Q: What surface does this nanobody cover?

A: A largely helical patch on an acyl carrier protein from the Terrabacteria group, where both ends of the chain meet a middle segment. All structures and binding changes here are computed predictions, not measurements.

Q: The target is: MEIENTIKKIMVAYLLPGAQADRIGLDDSLRHVHGLDSLGVVELRVQCEDLFGIRISDRDFLSENFASVRTVAALVRRLLHEAA
The starting nanobody is: EVQLVESGGGLVQPGGSLRLSCAASGFTFSEYNMSWVRQAPGKGLEWVATIFSKLNITDYVDSVKGRFTISRDNAKKSLYLQMNSLRAEDTAVYYCAKHDTSPSGEPSYYRGQGTLVTVSS

A model of the two together, with the target as the first chain:
């Protein structure tokens, strides 16, 4: 859950002023529940790359990978776990 | 040159504990995410745990949550894995892994030669 909690903190700090991280559901639609537009999703990508020390390529920058906190966390784990 | 040297493996009974160490050299240890991965006999590599360089957080595969603890000491350039409540299915060669990114941006790993952990009655 530490990866998921970090993603929620990124959202509160950079994307959703006034929100509380513990009130963001893991399966909440980032677009429809939290209103992230395309610029907000780009900012989330940039912050995840910086804080988690990963590279999210254009191939991985897909709406399904950025649909919810759960799917973003799954993407982060996949990028950390892949060998080569 | 990057070097990672794992130690601390051995034979232990189920329910026992071991502490693995990894000595790192040839890179700025504190700047990189570090992981433990393992390979059971006749199986592929399985990711076990990661400790992040920029964040004070960790992540674990579900099968070891609550039993294993990853830690690092940046001053000693060392990575550790405390393994408690060991089970037969934890039997594997354990590797210390340094995360990296290829020039194309794809993830890659450097890993050492490993240390064998055998959990058997």
């Amino acid at each position: 859950m530490e990866i998921e909690n970090t993603i929620k903190k990124i959202m509160v700090a950079y994307l959703l002023p006034g929100a509380q991280a513990d009130r963001i559901g893991l399966d909440d639609s980032l677009r429809h529940v939290h209103g992230l537009d395309s610029l907000g999703v780009v900012e989330l990508r940039v912050q995840c790359e910086d804080l988690f020390g990963i590279r999210i390529s254009d191939r991985d920058f897909l709406s399904e990978n950025f649909a919810s906190v759960r799917t973003v966390a799954a993407l982060v784990r996949r990028l950390l776990h892949e060998a080569a | 040159e990057v070097q990672l040297v794992e130690s601390g493996g051995g034979l232990v009974q189920p329910g026992g504990s071991l502490r693995l160490s990894c000595a790192a050299s040839g890179f700025t240890f504190s700047e990189y995410n570090m992981s433990w991965v393992r390979q059971a006999p006749g199986k592929g590599l399985e990711w076990v745990a990661t400790i992040f360089s920029k964040l004070n957080i960790t992540d674990y595969v579900d099968s070891v949550k609550g039993r294993f603890t990853i830690s690092r000491d940046n001053a000693k350039k060392s990575l550790y894995l405390q393994m408690n409540s060991l089970r037969a299915e934890d039997t594997a060669v354990y590797y210390c892994a340094k995360h990296d990114t290829s020039p194309s941006g794809e993830p890659s790993y450097y890993r050492g030669q490993g240390t064998l952990v055998t959990v058997s009655s």
Numbering each chain sequentially, how do they meet?

A: The binder's CDR2 loop covers hydrophobic target residues, including Ile3, Leu51 and Phe52, with salt bridges alongside. CDR3 lies against the target's C-terminal end. Each step modifies the parent, the best design so far.

Q: What does Leu55Val + Tyr109Leu do?

A: Predicted binding is stronger, making this the parent. In CDR2, the shorter Val55 keeps target Leu51 but releases Thr6 and Phe52. In CDR3, Leu109 trades tyrosine's hydrogen bond to the target's Leu80 backbone for a backbone pairing with Ala83, and reaches Ala84. Neither substitution can take sole credit.

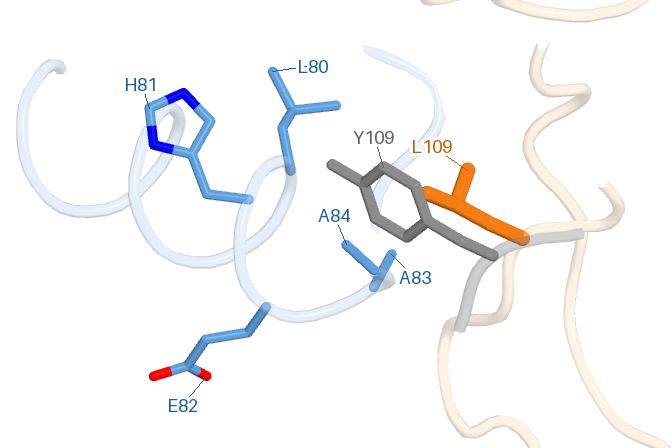
Tyr109Leu, with the old side chain gray, the new one orange, and target Leu80 through Ala84 blue. Only one of the repeated predictions is pictured each time, with dashes for its possible hydrogen bonds; the discussion ignores those that don't recur across predictions.

Q: And Val55Leu + Leu109Met?

A: It comes out behind in the prediction. Leu55 regains target Thr6 and Phe52, while Met109 touches target Ala83 and Ala84 without the backbone pairing. That bond may matter more than leucine's wider reach.

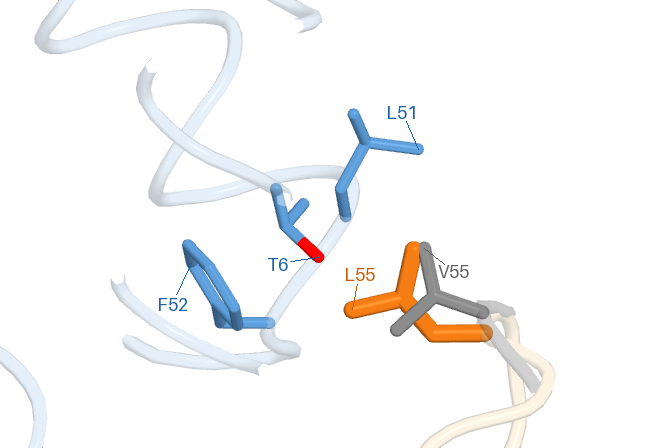
Val55Leu beside target Thr6, Leu51 and Phe52.

Q: How about Thr58Ser + Leu109Tyr?

A: This underperforms in silico. In CDR2, Thr58 hydrogen-bonds to target Glu2 through backbone and side chain, whereas serine only grazes it despite having a hydroxyl. Tyr109 again bonds to target Leu80 instead of Ala83. Either change could be responsible.

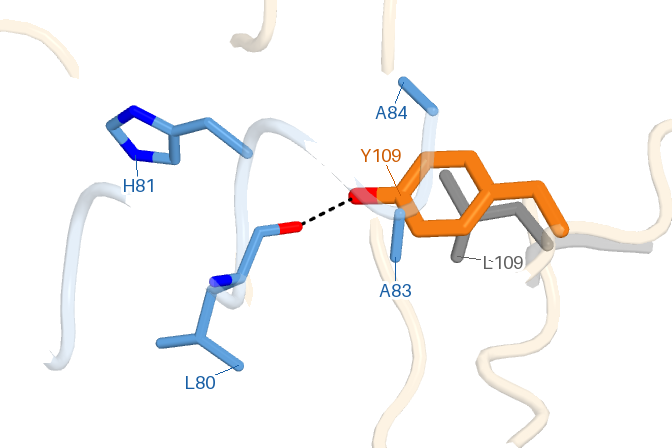
Leu109Tyr with target Leu80, His81, Ala83 and Ala84.

Q: What happens with Lys54Arg + Thr58Tyr?

A: Predicted binding is weaker. Arg54 in CDR2 preserves the salt bridge to target Asp50 and bonds to its backbone, but loses lysine's packing against Leu51. Bulky Tyr58 forfeits the bonds to target Glu2, as serine does, suggesting that threonine's particular shape matters.

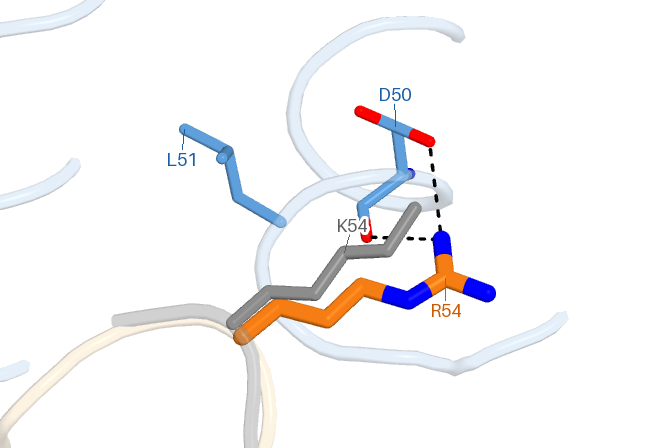
Lys54Arg beside target Asp50 and Leu51.

Q: And His99Arg + Pro107Gln, in CDR3?

A: The pair is predicted to be damaging. Arg99 retains histidine's contact with target Leu80 and adds a hydrogen bond to its backbone. Position 107 shifts from target Ala83 to Ala84, which binder Leu109 loses, so the longer side chains may disturb the fit.

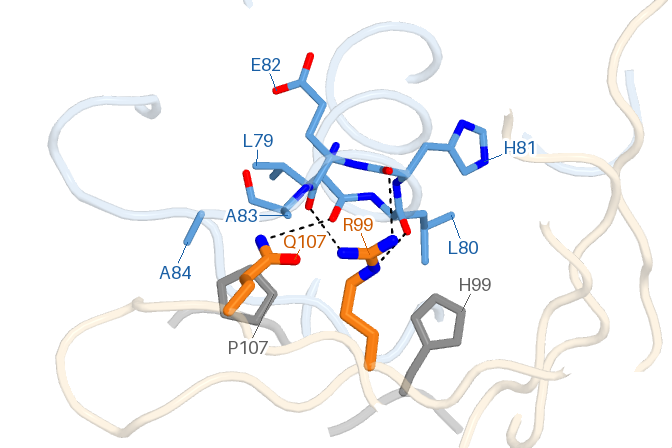
His99Arg + Pro107Gln with target Leu79 through Ala84.

Q: What about Thr101Val + Leu109Thr?

A: It outperforms in silico and becomes the parent. Thr101 in CDR3 has no lasting partner, but valine, with a methyl replacing the hydroxyl, settles against target Ile54. Thr109 maintains a hydrogen bond to the target's Ala83 backbone and contact with Ala84. Binder His99 now reaches both alanines, and binder Arg111 bonds to the Ala84 backbone. Nonpolar packing and a closer fit at the target's tail may both contribute.

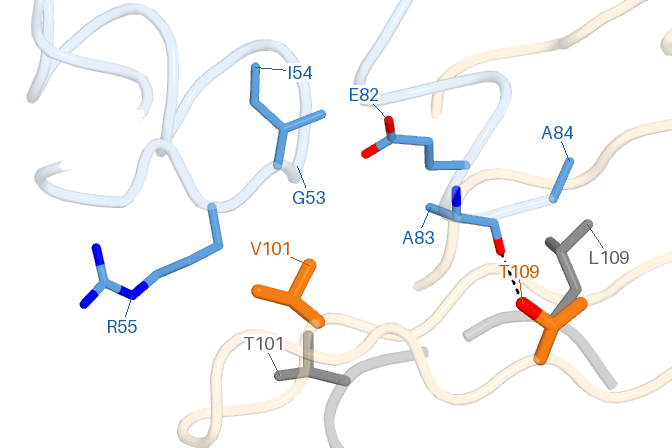
Thr101Val + Leu109Thr with target Gly53 through Arg55 and Glu82 through Ala84.

Q: How does Lys98Ala fare?

A: It is expected to be a weaker binder. Lys98, at the base of CDR3, only brushes target Ala83, and alanine makes no consistent contact. Neighboring His99 loses target Leu80, however, so lysine may help position the loop.

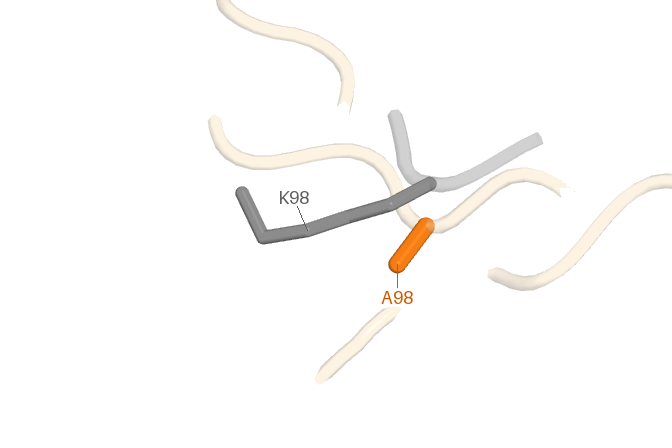
Lys98Ala, with no target residue near enough to draw.

Q: And Ile57His?

A: Predicted binding is much weaker. Isoleucine in CDR2 rests against target Glu2 and Ile3. A polar ring may suit that spot poorly, but the variant cannot be placed reliably, so its contacts are unknown.

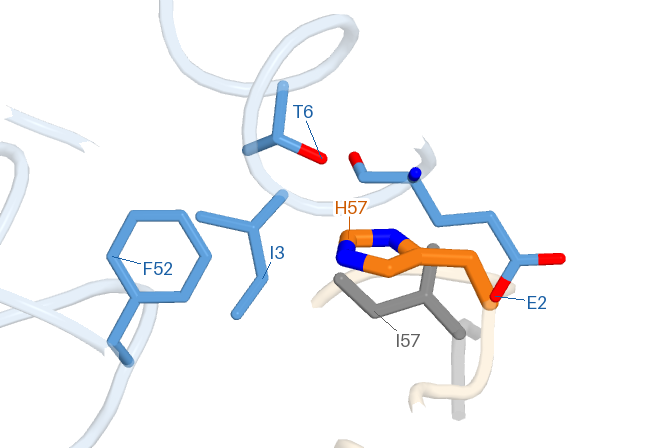
Ile57His with target Glu2, Ile3, Thr6 and Phe52.

Q: What does His99Arg + Pro103Glu give?

A: It falls behind in the prediction. Arg99 exchanges histidine's packing against target Leu80, Ala83 and Ala84 for a bond to the Leu80 backbone, and binder Arg111 loses its bond. Glu103 replaces an unengaged CDR3 proline but scarcely meets target Arg55, despite their opposite charges.

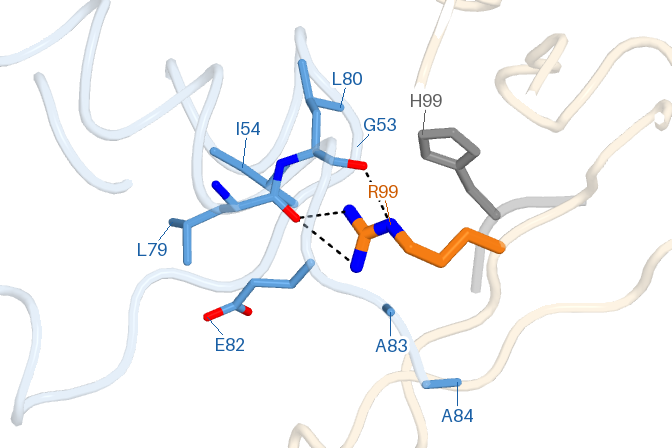
His99Arg among target residues including Ile54, Leu80, Ala83 and Ala84.

Q: How about Val55Glu + Asp59Glu?

A: This is predicted to be severely damaging, and no dependable arrangement emerges. In the parent, Val55 touches target Leu51, while Asp59 in CDR2 lies against target Ile3 and forms a salt bridge with Arg77. Charge beside leucine could be costly, as could lengthening the bridging acid.

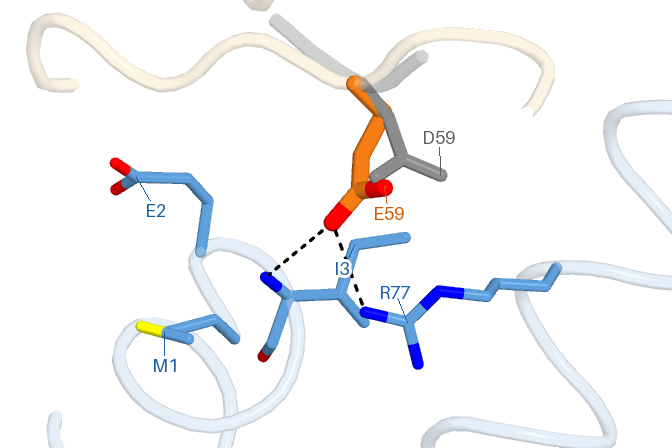
Asp59Glu with target Met1, Glu2, Ile3 and Arg77.

Q: And Lys54His + Thr109Tyr?

A: It underperforms by a wide margin in silico. Shorter and mostly uncharged, His54 keeps target Leu51 but loses the Asp50 salt bridge. Tyr109 bonds to target Leu80 instead of Ala83, while binder Val55 and His99 lose packing. Both loops probably suffer.

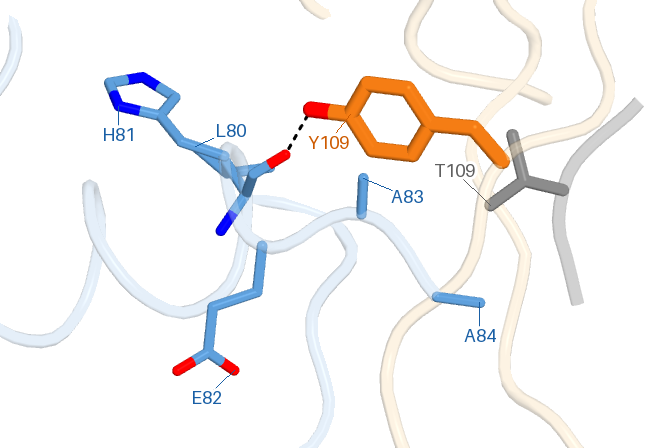
Thr109Tyr beside target Leu80 through Ala84.

Q: What about Gly105Asn + Pro107Leu?

A: A weaker binder is expected. Both CDR3 positions go from unengaged to touching the target, Asn105 at Arg55 and Leu107 at Leu80 and Ala83. Yet binder His99 loses both terminal alanines and Thr109 loses target Ala84, so the new contacts may come at their neighbors' expense.

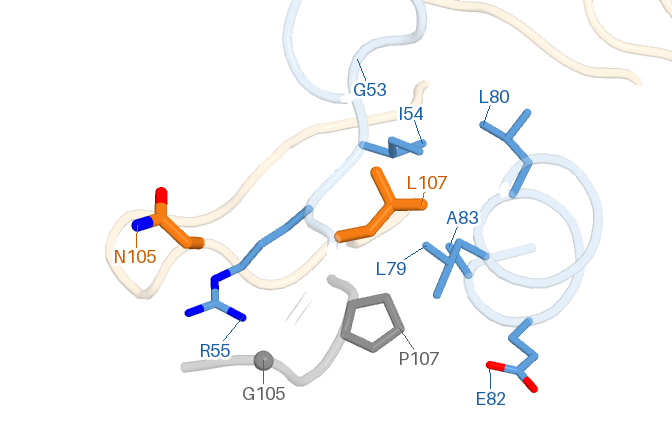
Gly105Asn + Pro107Leu with target residues including Arg55, Leu80 and Ala83.

Q: How does Asn56Gly + Val101Thr do?

A: It comes out far behind in the prediction. Thr101 gives up target Ile54 and merely skims Gly53, while Gly56 in CDR2 loses a faint contact with target Glu2. Lost nonpolar packing and glycine's flexibility are both plausible causes.

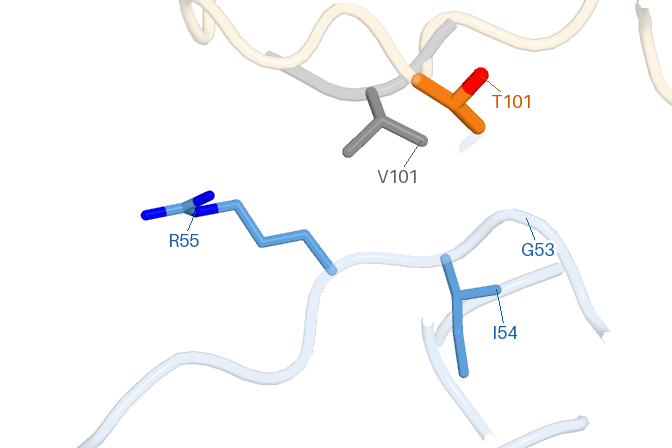
Val101Thr beside target Gly53, Ile54 and Arg55.

Q: And Val55Ile?

A: It is predicted to be tolerated, with essentially no change, so the parent keeps valine. Isoleucine touches target Phe52 as well as Leu51, to no evident benefit.

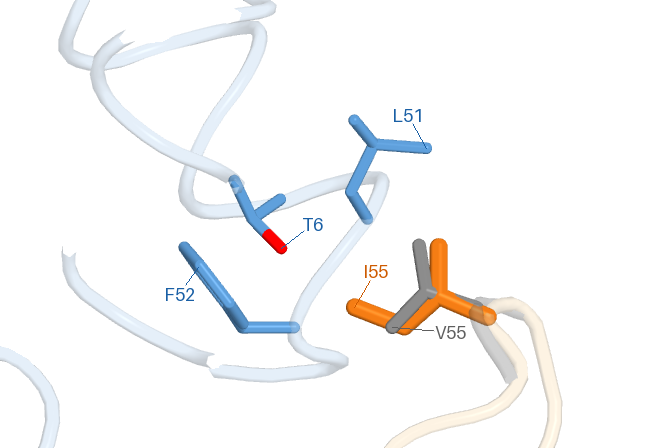
Val55Ile with target Thr6, Leu51 and Phe52.

Q: What does Pro107Asn do?

A: It is predicted to be advantageous and is carried forward. Where proline has no stable contact, asparagine hydrogen-bonds to the backbone of target Arg55, in a loop. That bond, perhaps helped by greater backbone freedom, seems to outweigh binder His99 and Arg111 releasing the target's terminal alanines.

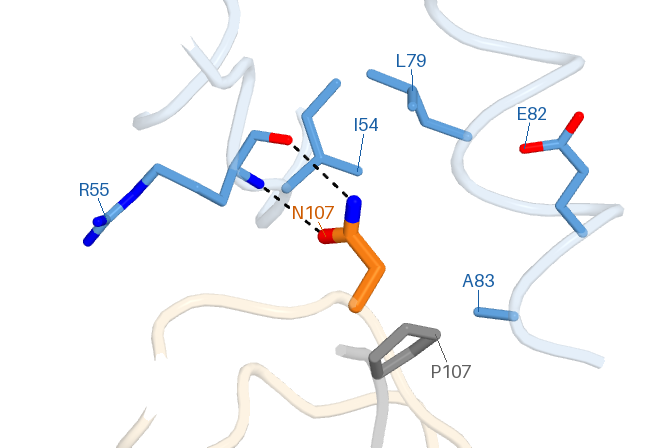
Pro107Asn with target Ile54, Arg55, Leu79, Glu82 and Ala83.

Q: And Asn33Phe + Thr109Leu?

A: Predicted binding is far weaker. In CDR1, Phe33 gains packing against target Gly53, Ile54 and Leu80 but sacrifices asparagine's bond to the target's Phe52 backbone. Leu109 touches the terminal alanines without bonding to them, and binder His99 loses target Leu80. Added nonpolar contact apparently cannot offset these losses.

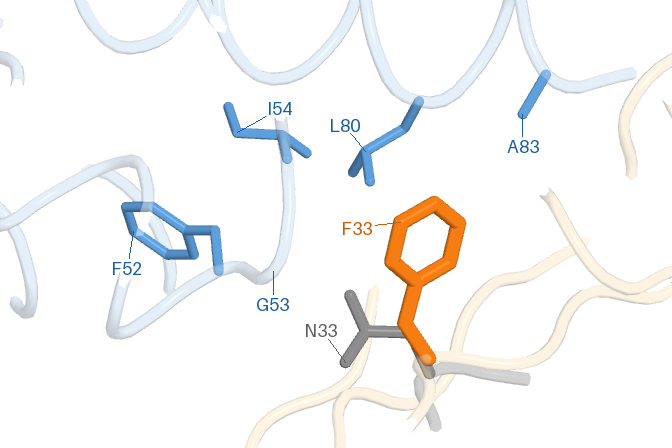
Asn33Phe among target Phe52, Gly53, Ile54, Leu80 and Ala83.

Q: Which design is best overall?

A: The one carrying Leu55Val + Thr101Val + Pro107Asn + Tyr109Thr. It has a confidently modelled interface and much stronger predicted binding than the start.
Its sequence is: EVQLVESGGGLVQPGGSLRLSCAASGFTFSEYNMSWVRQAPGKGLEWVATIFSKVNITDYVDSVKGRFTISRDNAKKSLYLQMNSLRAEDTAVYYCAKHDVSPSGENSTYRGQGTLVTVSS

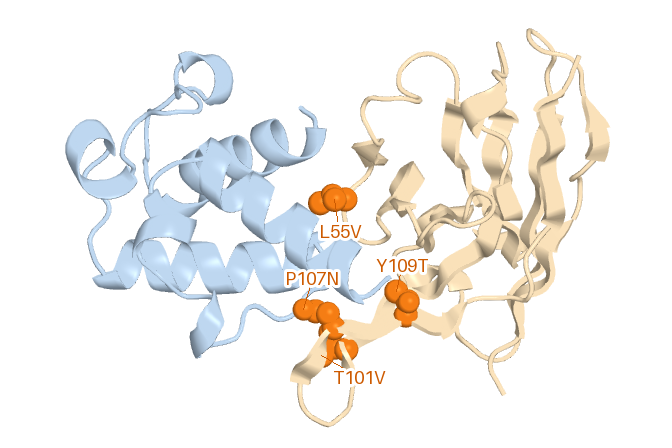
The whole final complex, target pale blue and binder pale orange, with side chains that differ from the start as orange spheres.

Q: What does this target want from a binder?

A: The predictions favor a nonpolar center edged with polar anchors. Binder Phe52 covers target Ile3, Phe52 and Leu80, supported by binder Ile57 and valine or isoleucine at 55, while framework Trp47 meets target His81. Around them, binder Lys54, Thr58 and Asp59 pair with target Asp50, Glu2 and Arg77, respectively.

They also favor compact polar residues facing exposed target backbone: binder Asn33, Asn107 and Thr109. Val101 supplies a small nonpolar contact, ultimately against target Arg55, and His99 rests on target Leu80, perhaps steadied by Lys98.

They disfavor histidine at binder position 57 and alanine at 98. With less certainty, because the substitutions come in pairs, they also argue against glutamate at 55 or 59, arginine at 99, tyrosine at 109, replacing Lys54 or Thr58, and trading bonds to the target's backbone for bulk.